Mutating a minibinder against a DNA alkylation repair enzyme

The target is a DNA alkylation repair enzyme from Actinomycetes.

Target sequence: MSAHFGVVAAVRERLRELADSDSAEPMRAYMKSDLPFHGVRAETRRRAMREVFAAHPIEDRTTWEDTVRALWEVASHREERYAAVQLTGDRLYRRFQMPDSLGLYGDLVSAGAWWDYVDEIAARRVGPLLLDWRDSVRPVVRSWSTCGDMWLRRTAIICQIHAKERTDTRLLAEVVQPNLTHPGFFIRKAVGWALRSHAATDPDWVHAFVTEHEETLAPLARREALKHIGPPPQTAGSVAPTDAAAAGDADGSVSGASEGDYGAAPPTATRHLRPGR

Starting binder sequence: NEEFELAIAYLIWQLLFDTESENGYAFIDDEFVKDVEEEYEDVVKKFKIEDEEIIEEGKELIKKYLKEMKKDLE

Modelled complex:
């Protein structure tokens, strides 16, 4: 075992020192966490963990990865897992934040299986790798978009939410399209979020996407996608009148699938466009 | 109703996530509160909540969560 146990011990000790018992249960209840919280607020934790990592430098990639996994596995409180996720992106270890780390990031997404871990990893670990290493990362993101793990699917869908003009719209279409009829609330929200985020950069692309996929796009996702740009301009005859709107509109956007996603306890959060071919 | 409360917690999370990403730090101002209220209306529609007592309980939950999040940001 090559983990840096000095880091692990220092993280755990420091979080205990910073504990705020009045905040602990409210934070646990908000996140529906099966792990207790120390009650350490996010900004306090981020600053303290930066100091701990700086005081206990890790020398190589294997030790860095093993230390992240150890922090995660031995955690008795949720902030210890936040510290593990923070270590995966700490500026001291930018040289390890490479496509070779996608396995680690994917494992944490699957193990965490909740939005607080997943959204951070998706947007702030996977997204930057995709921007810098497109050819290596694109196939992995594509494979996640259709796998059985819905949190990996969500990661694929939202990882570009901060990419702005650098968004790979072909990939965006490719990861969204297989998920248009997914029953899960967190997948429908992910689709809506990804489209809304890109709408801030290229509203015409999003309008075209919504028009092209009107039969399969869930009403929740459609509403979110169009929130700031409004409905697409009407174009006569370009979209067949749709009985498939019933698949999303009449019920499916609200049906039990969305509710089921919420019931999953953490063990327990322009121009003319063509769809992703 | 636990799923309704979860949806309320998540919408606040998502809005804070976007705010931090756009600005380098998270904050809650009047525009943020307005956005939360608009998103809450959509959640009420999604869950087809017609009971005014339940709708008001959700508004109180939002106030509680925003208060906790403001403490977390300080």
């Amino acid at each position: 075992m090559s983990a840096h146990f000095g880091v692990v011990a220092a993280v755990r000790e420091r979080l205990r020192e910073l504990a705020d018992s009045d905040s602990a249960e409210p934070m646990r209840a908000y996140m529906k966490s099966d792990l207790p919280f120390h009650g350490v607020r996010a900004e306090t934790r981020r600053r303290a963990m930066r100091e701990v990592f700086a005081a206990h430098p890790i020398e190589d990639r294997t030790t860095w990865e093993d230390t992240v996994r150890a922090l995660w596995e031995v955690a008795s409180h949720r902030e210890e897992r936040y510290a593990a996720v923070q270590l995966t992106g700490d500026r001291l270890y930018r040289r390890f934040q490479m496509p070779d780390s996608l396995g680690l990031y994917g494992d944490l997404v699957s193990a965490g299986a909740w939005w607080d871990y997943v959204d951070e990893i998706a947007a702030r670990r996977v997204g930057p790798l995709l921007l810098d290493w497109r050819d290596s990362v694109r196939p992995v993101v594509r494979s996640w978009s259709t796998c059985g793990d819905m949190w990996l699917r969500r990661t694929a869908i939202i990882c570009q939410i901060h990419a702005k003009e650098r968004t790979d719209t072909r990939l965006l279409a490719e990861v969204v399209q297989p998920n248009l009829t997914h029953p899960g609330f967190f997948i429908r929200k992910a689709v809506g979020w990804a489209l809304r985020s890109h709408a801030a950069t290229d509203p015409d692309w999003v309008h075209a996407f919504v028009t092209e996929h009107e039969e399969t796009l869930a009403p929740l996702a459609r509403r979110e996608a169009l929130k700031h740009i409004g409905p697409p301009p009407q174009t006569a005859g370009s979209v067949a009148p749709t009985d498939a709107a019933a698949a999303g509109d009449a019920d499916g956007s609200v049906s039990g699938a969305s509710e089921g996603d919420y019931g999953a306890a953490p063990p327990t959060a322009t121009r003319h466009l063509r769809p992703g071919r | 109703n636990e799923e309704f409360e979860l949806a309320i917690a998540y919408l606040i999370w998502q809005l804070l996530f976007d705010t931090e990403s756009e600005n380098g730090y998270a904050f809650i101002d009047d525009e943020f509160v307005k956005d939360v209220e608009e998103e809450y209306e959509d959640v009420v529609k999604k869950f087809k909540i017609e009971d005014e007592e339940i709708i008001e309980e959700g508004k109180e939950l939002i106030k509680k969560y925003l208060k906790e999040m403001k403490k977390d940001l300080e």

All structures and binding outcomes described here are computed predictions, not measurements.

Should the binder mutation F47N go into an affinity-maturation round?

Result: Optional; predicted binding is about the same. F47, on the binder's second helix, rests against target Y262, while asparagine finds no steady partner. That contact appears dispensable, and the starting design remains the current lead.

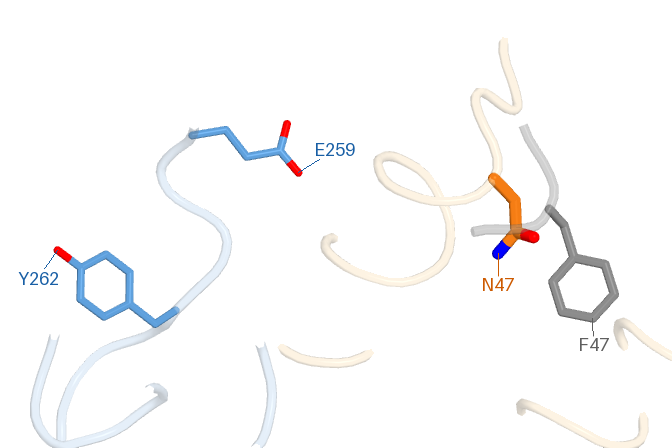
F47N with target E259 and Y262, showing the old side chain in gray, the new one in orange and target residues in blue. The close-ups each come from a single predicted structure, whose polar contacts are dashed; the description keeps to bonds found in a majority of the models.

At a best estimate, does W13N strengthen, weaken or preserve binding?

Result: It weakens binding greatly, by this prediction. W13, on the first helix, lies against target M31, W115 and D116 and hydrogen-bonds to Y30 and D119. The variant cannot be placed reliably, probably because asparagine fills too little of the tryptophan's space.

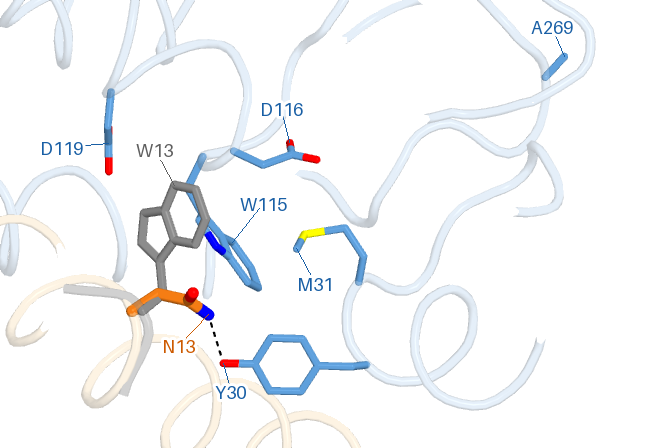
W13N with target Y30, M31, W115, D116 and D119.

Should we expect F17Y to boost binding?

Result: No, expect a steep decline. Binder F17 is surrounded by target D119, E120, A123, R124, I161, H162 and W193. Tyrosine adds only a hydroxyl, yet no convincing complex emerges, suggesting a pocket too snug for it.

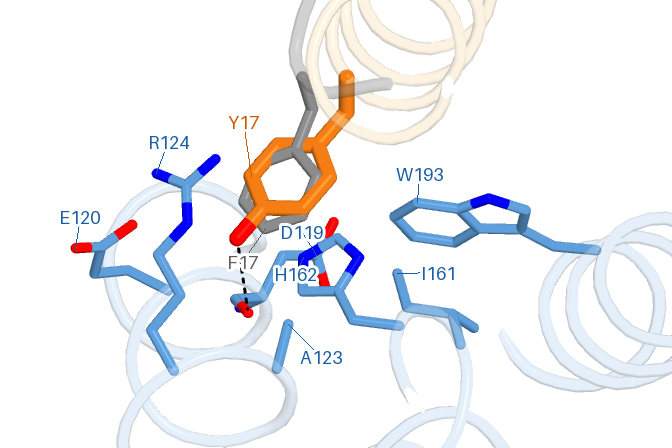
F17Y with target D119, A123, R124, H162 and W193.

How would you characterise the impact of D18E on the bound state?

Result: The modelled bound state is stabilised. Either acid on the first helix touches and hydrogen-bonds to target W193 and forms a salt bridge with R196. The longer glutamate may keep these links while letting the binder settle differently, though the contacts give no clear reason. This variant becomes the current lead.

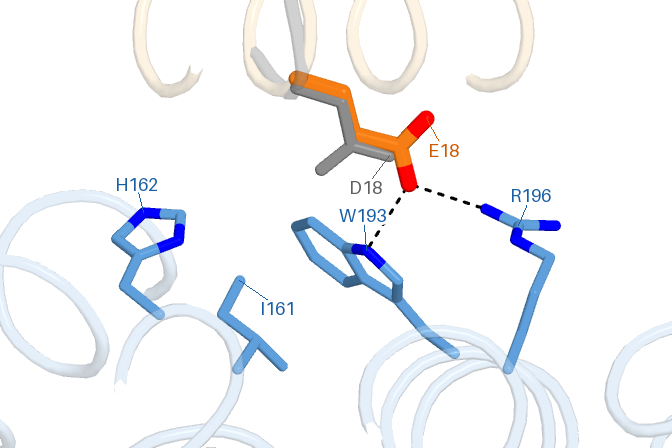
D18E with target I161, H162, W193 and R196.

Does Y10W belong in a maturation round?

Result: No; it is predicted to undermine binding severely. Y10, on the first helix, nestles among target W115, R154, F186 and K189 and hydrogen-bonds to R154. Tryptophan loses that bond and the K189 contact, so a larger ring seems a poor exchange for the hydroxyl.

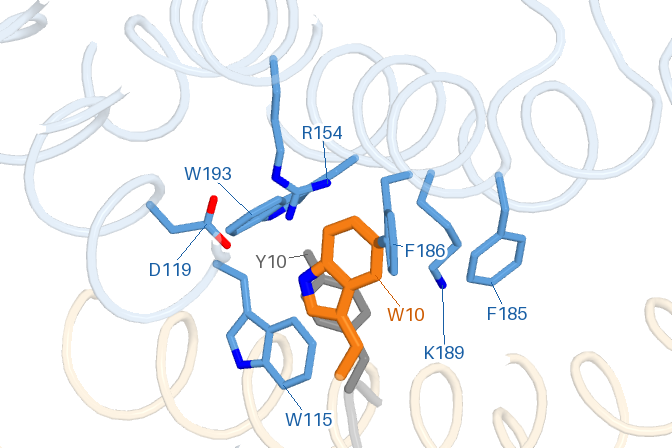
Y10W with target W115, R154, F186 and K189.

Would you estimate that Q14M strengthens, weakens or preserves binding?

Result: It weakens predicted binding sharply. Q14, on the first helix, leans on target W193, and with methionine the binder has no dependable placement. The polar amide may matter as well as the packing.

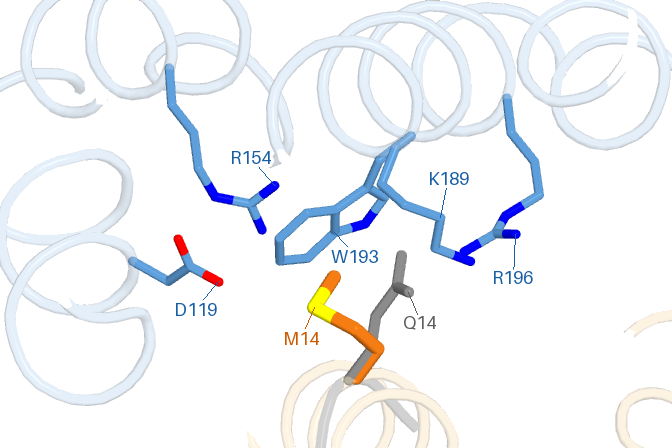
Q14M laid onto the current lead's pose, with target K189, W193 and R196.

Is K48L likely to boost binding?

Result: No, expect a large decline. K48 sits in a binder loop without a steady target partner, yet the leucine variant yields no reliable complex. The contacts do not explain this.

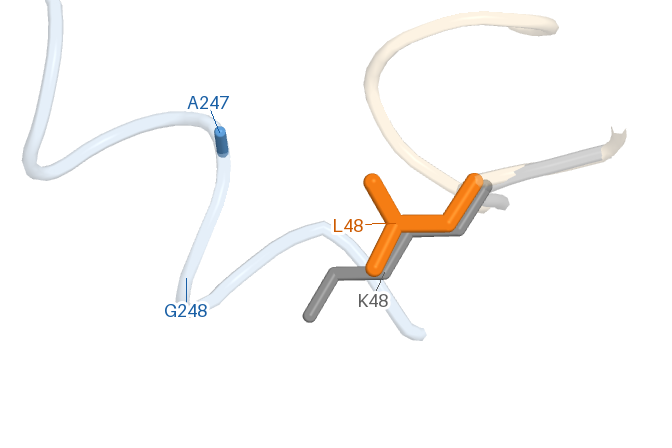
K48L laid onto the current lead's pose, with target A247 and G248.

What does S21E do to the bound state?

Result: The computed bound state is strongly destabilised. S21, on the first helix, hydrogen-bonds to target R124 and H162. Glutamate might seem a natural partner for arginine, but the binder's position becomes uncertain, perhaps because only a small side chain fits.

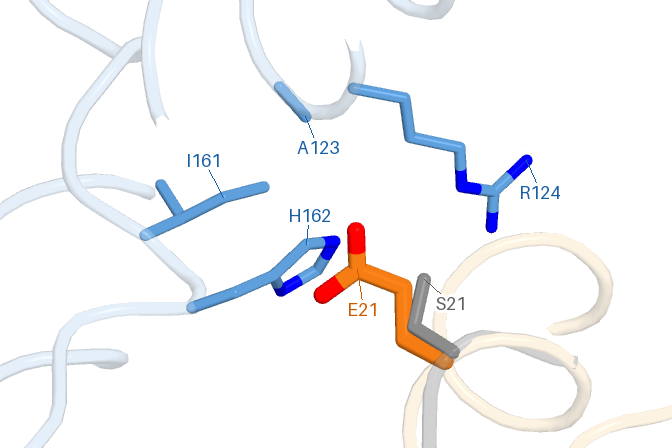
S21E laid onto the current lead's pose, with target R124 and H162.

Should Q14K be included in affinity maturation?

Result: No; modelled binding suffers badly. Lysine replaces the glutamine beside target W193, and no trustworthy arrangement results. Repulsion from target K189 and R196 could contribute, but neutral methionine also fares poorly, pointing to a need for the amide itself.

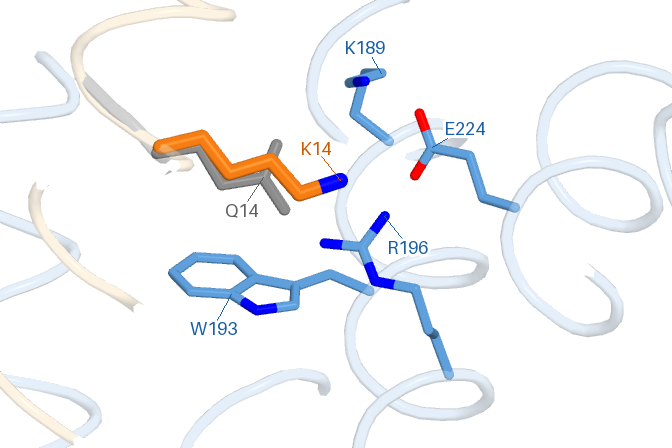
Q14K laid onto the current lead's pose, with target K189, W193 and R196.

What is your best estimate for A9L: stronger, weaker or preserved binding?

Result: Roughly preserved, by this prediction. On the first helix, leucine keeps alanine's packing and backbone hydrogen bond with target Y30 and also reaches K32 and W115. Other contacts come and go as the binder shifts, with no net benefit, so the current lead keeps A9.

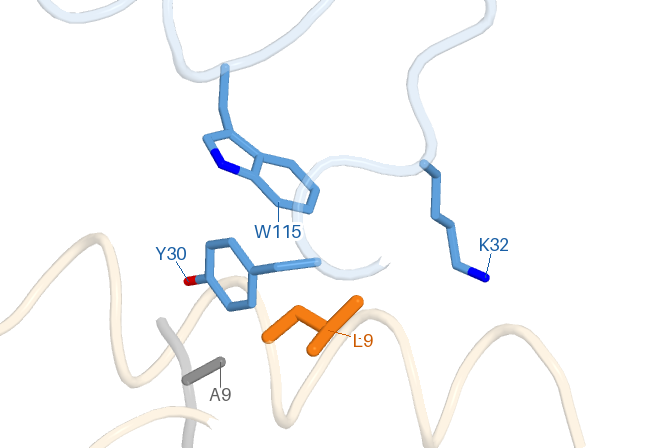
A9L with target Y30, K32 and W115.

Should we expect a boost from Y10F?

Result: No, a major drop is predicted. Phenylalanine still sits against target W115, R154 and F186, trading K189 for F185, but cannot hydrogen-bond to R154. Tryptophan loses the same bond, which strengthens the case for tyrosine's hydroxyl.

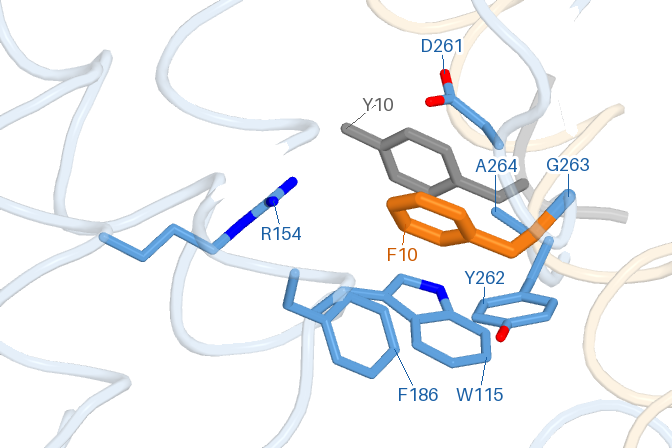
Y10F with target W115, R154 and F186.

How does W13L affect the bound state?

Result: The predicted bound state is heavily destabilised. In the current lead, W13 touches target W115, D116 and D119 and makes a backbone hydrogen bond to Y30. Leucine, like asparagine, gives no credible docking, suggesting that hydrophobicity alone cannot replace the broad indole ring.

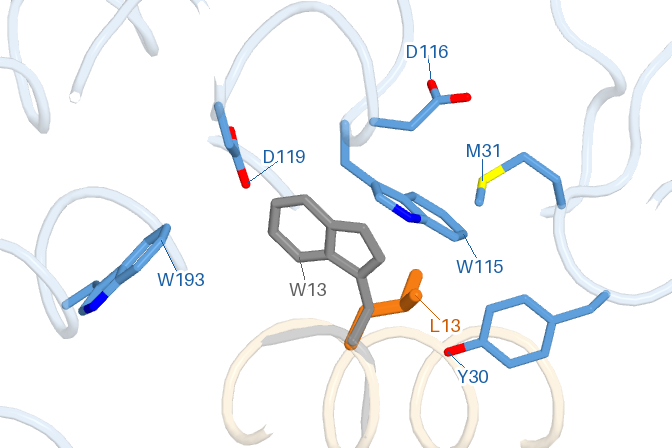
W13L laid onto the current lead's pose, with target Y30, W115, D116 and D119.

Is D42A worth taking into a maturation round?

Result: Optional; computed binding seems unaffected. Alanine removes a salt bridge between the second helix and target R223 and makes no lasting contact itself. The bridge apparently adds little, though the current lead retains D42.

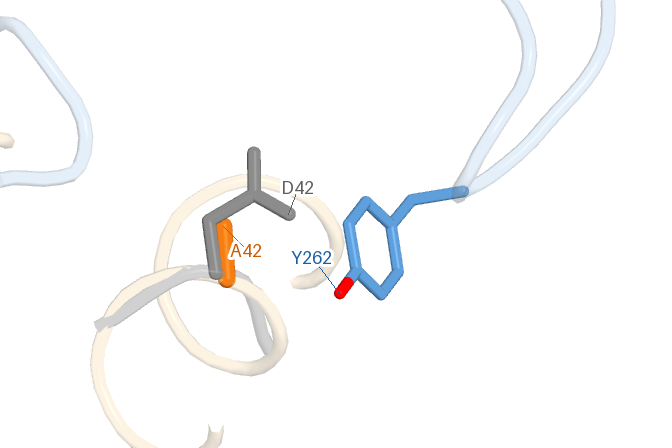
D42A with target Y262, the earlier binder laid onto the variant's pose.

Would you judge that L11I strengthens, weakens or preserves binding?

Result: It strengthens binding, by this prediction. L11, on the first helix, has no steady target contact, and isoleucine only grazes target K189. The binder shifts, however, bringing its E5, A9 and F17 into contact with target K32, W115 and H162, respectively. Isoleucine may therefore act indirectly by reseating the helix. L11I joins D18E in the current lead.

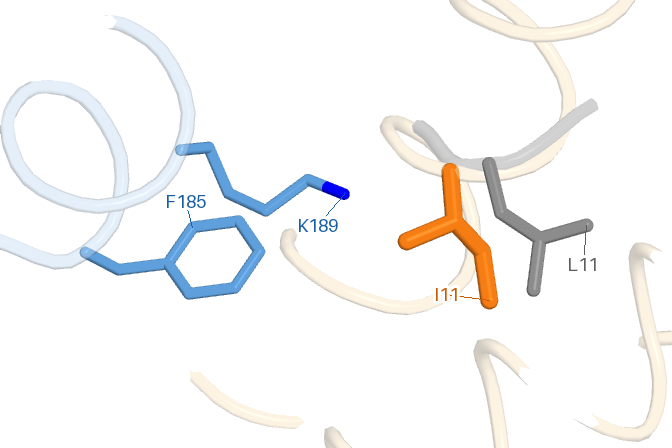
L11I with target F185 and K189.

Can we expect V43F to boost binding?

Result: No, expect a decline. Neither side chain at this second-helix position steadily touches the target. The bulkier ring may displace its neighbours, since the binder moves and its E39 loses a salt bridge to target K189.

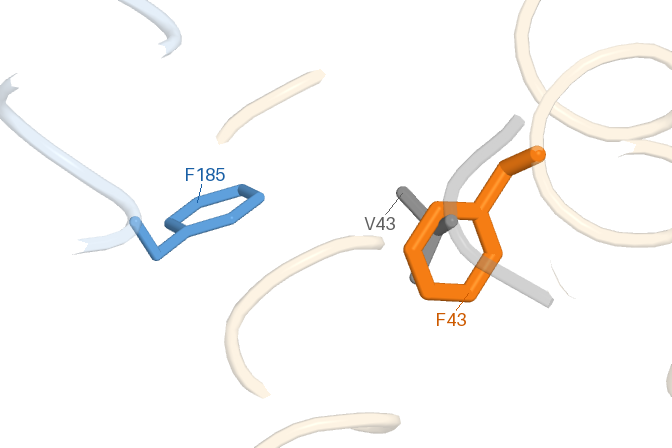
V43F with target F185.

How would you describe the effect of A9K on the bound state?

Result: The modelled bound state is greatly destabilised. Binder A9 now tucks against target Y30 and W115, and lysine leaves no well-defined complex. Since leucine is tolerated in an earlier lead, charge near target K32 is a likelier cause than size alone.

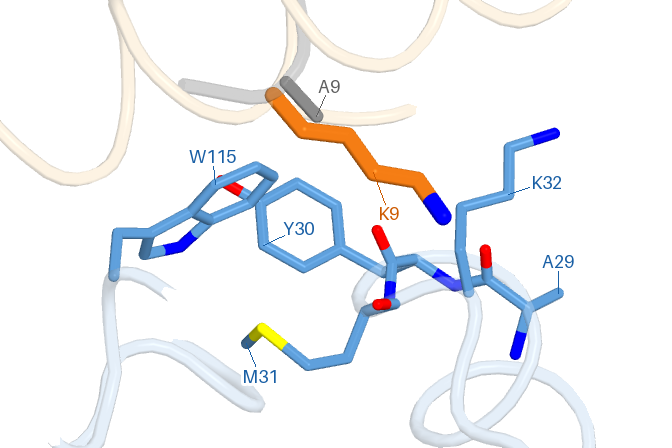
A9K laid onto the current lead's pose, with target Y30, K32 and W115.

Should K46D go into affinity maturation?

Result: Yes; it is predicted to boost binding greatly. K46, on the second helix, holds a positive charge near target R188. Aspartate forms a salt bridge there instead and touches target L220, while binder E3 gains packing and a hydrogen bond with target F185. Turning repulsion into attraction probably drives the gain, and the mutation is kept.

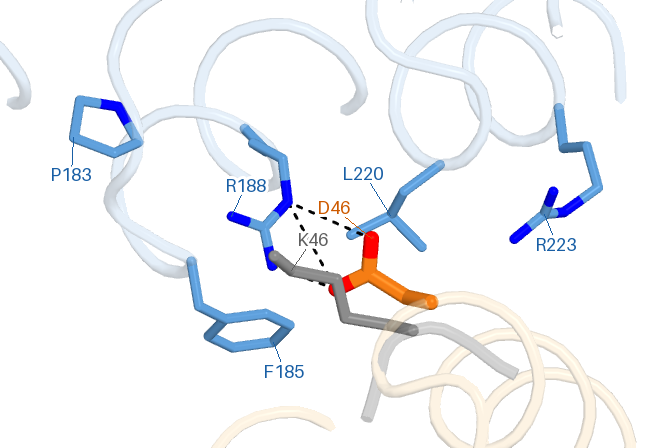
K46D with target F185, R188, L220 and R223.

The best design overall is D18E+L11I+K46D, with a confidently modelled interface and far better predicted binding than the start.

Final sequence: NEEFELAIAYIIWQLLFETESENGYAFIDDEFVKDVEEEYEDVVKDFKIEDEEIIEEGKELIKKYLKEMKKDLE

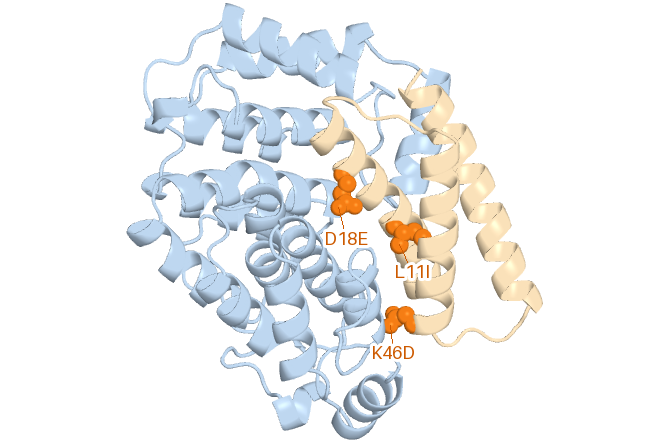
The final complex, with the target pale blue, the binder pale orange and side chains that differ from the start as orange spheres.

The predictions favour a binder whose first helix carries the interface through three aromatics: Y10, with its hydroxyl reaching target R154; W13, spread against target W115 and D116; and F17, in the pocket beside target A123, H162 and W193. Around them, they favour an amide at binder position 14, a small serine at 21, glutamate at 18 facing target W193 and R196, and isoleucine at 11. On the second helix, they favour an acid at 46 opposite target R188.

Binder positions 42 and 47 appear more forgiving, and position 9 accepts alanine or leucine. The predictions argue against swapping the three aromatics even for close relatives, replacing Q14 with methionine or lysine, and placing lysine at 9 or glutamate at 21. They also disfavour phenylalanine at 43 and leucine at 48, so a position without a steady target contact is not necessarily free to change.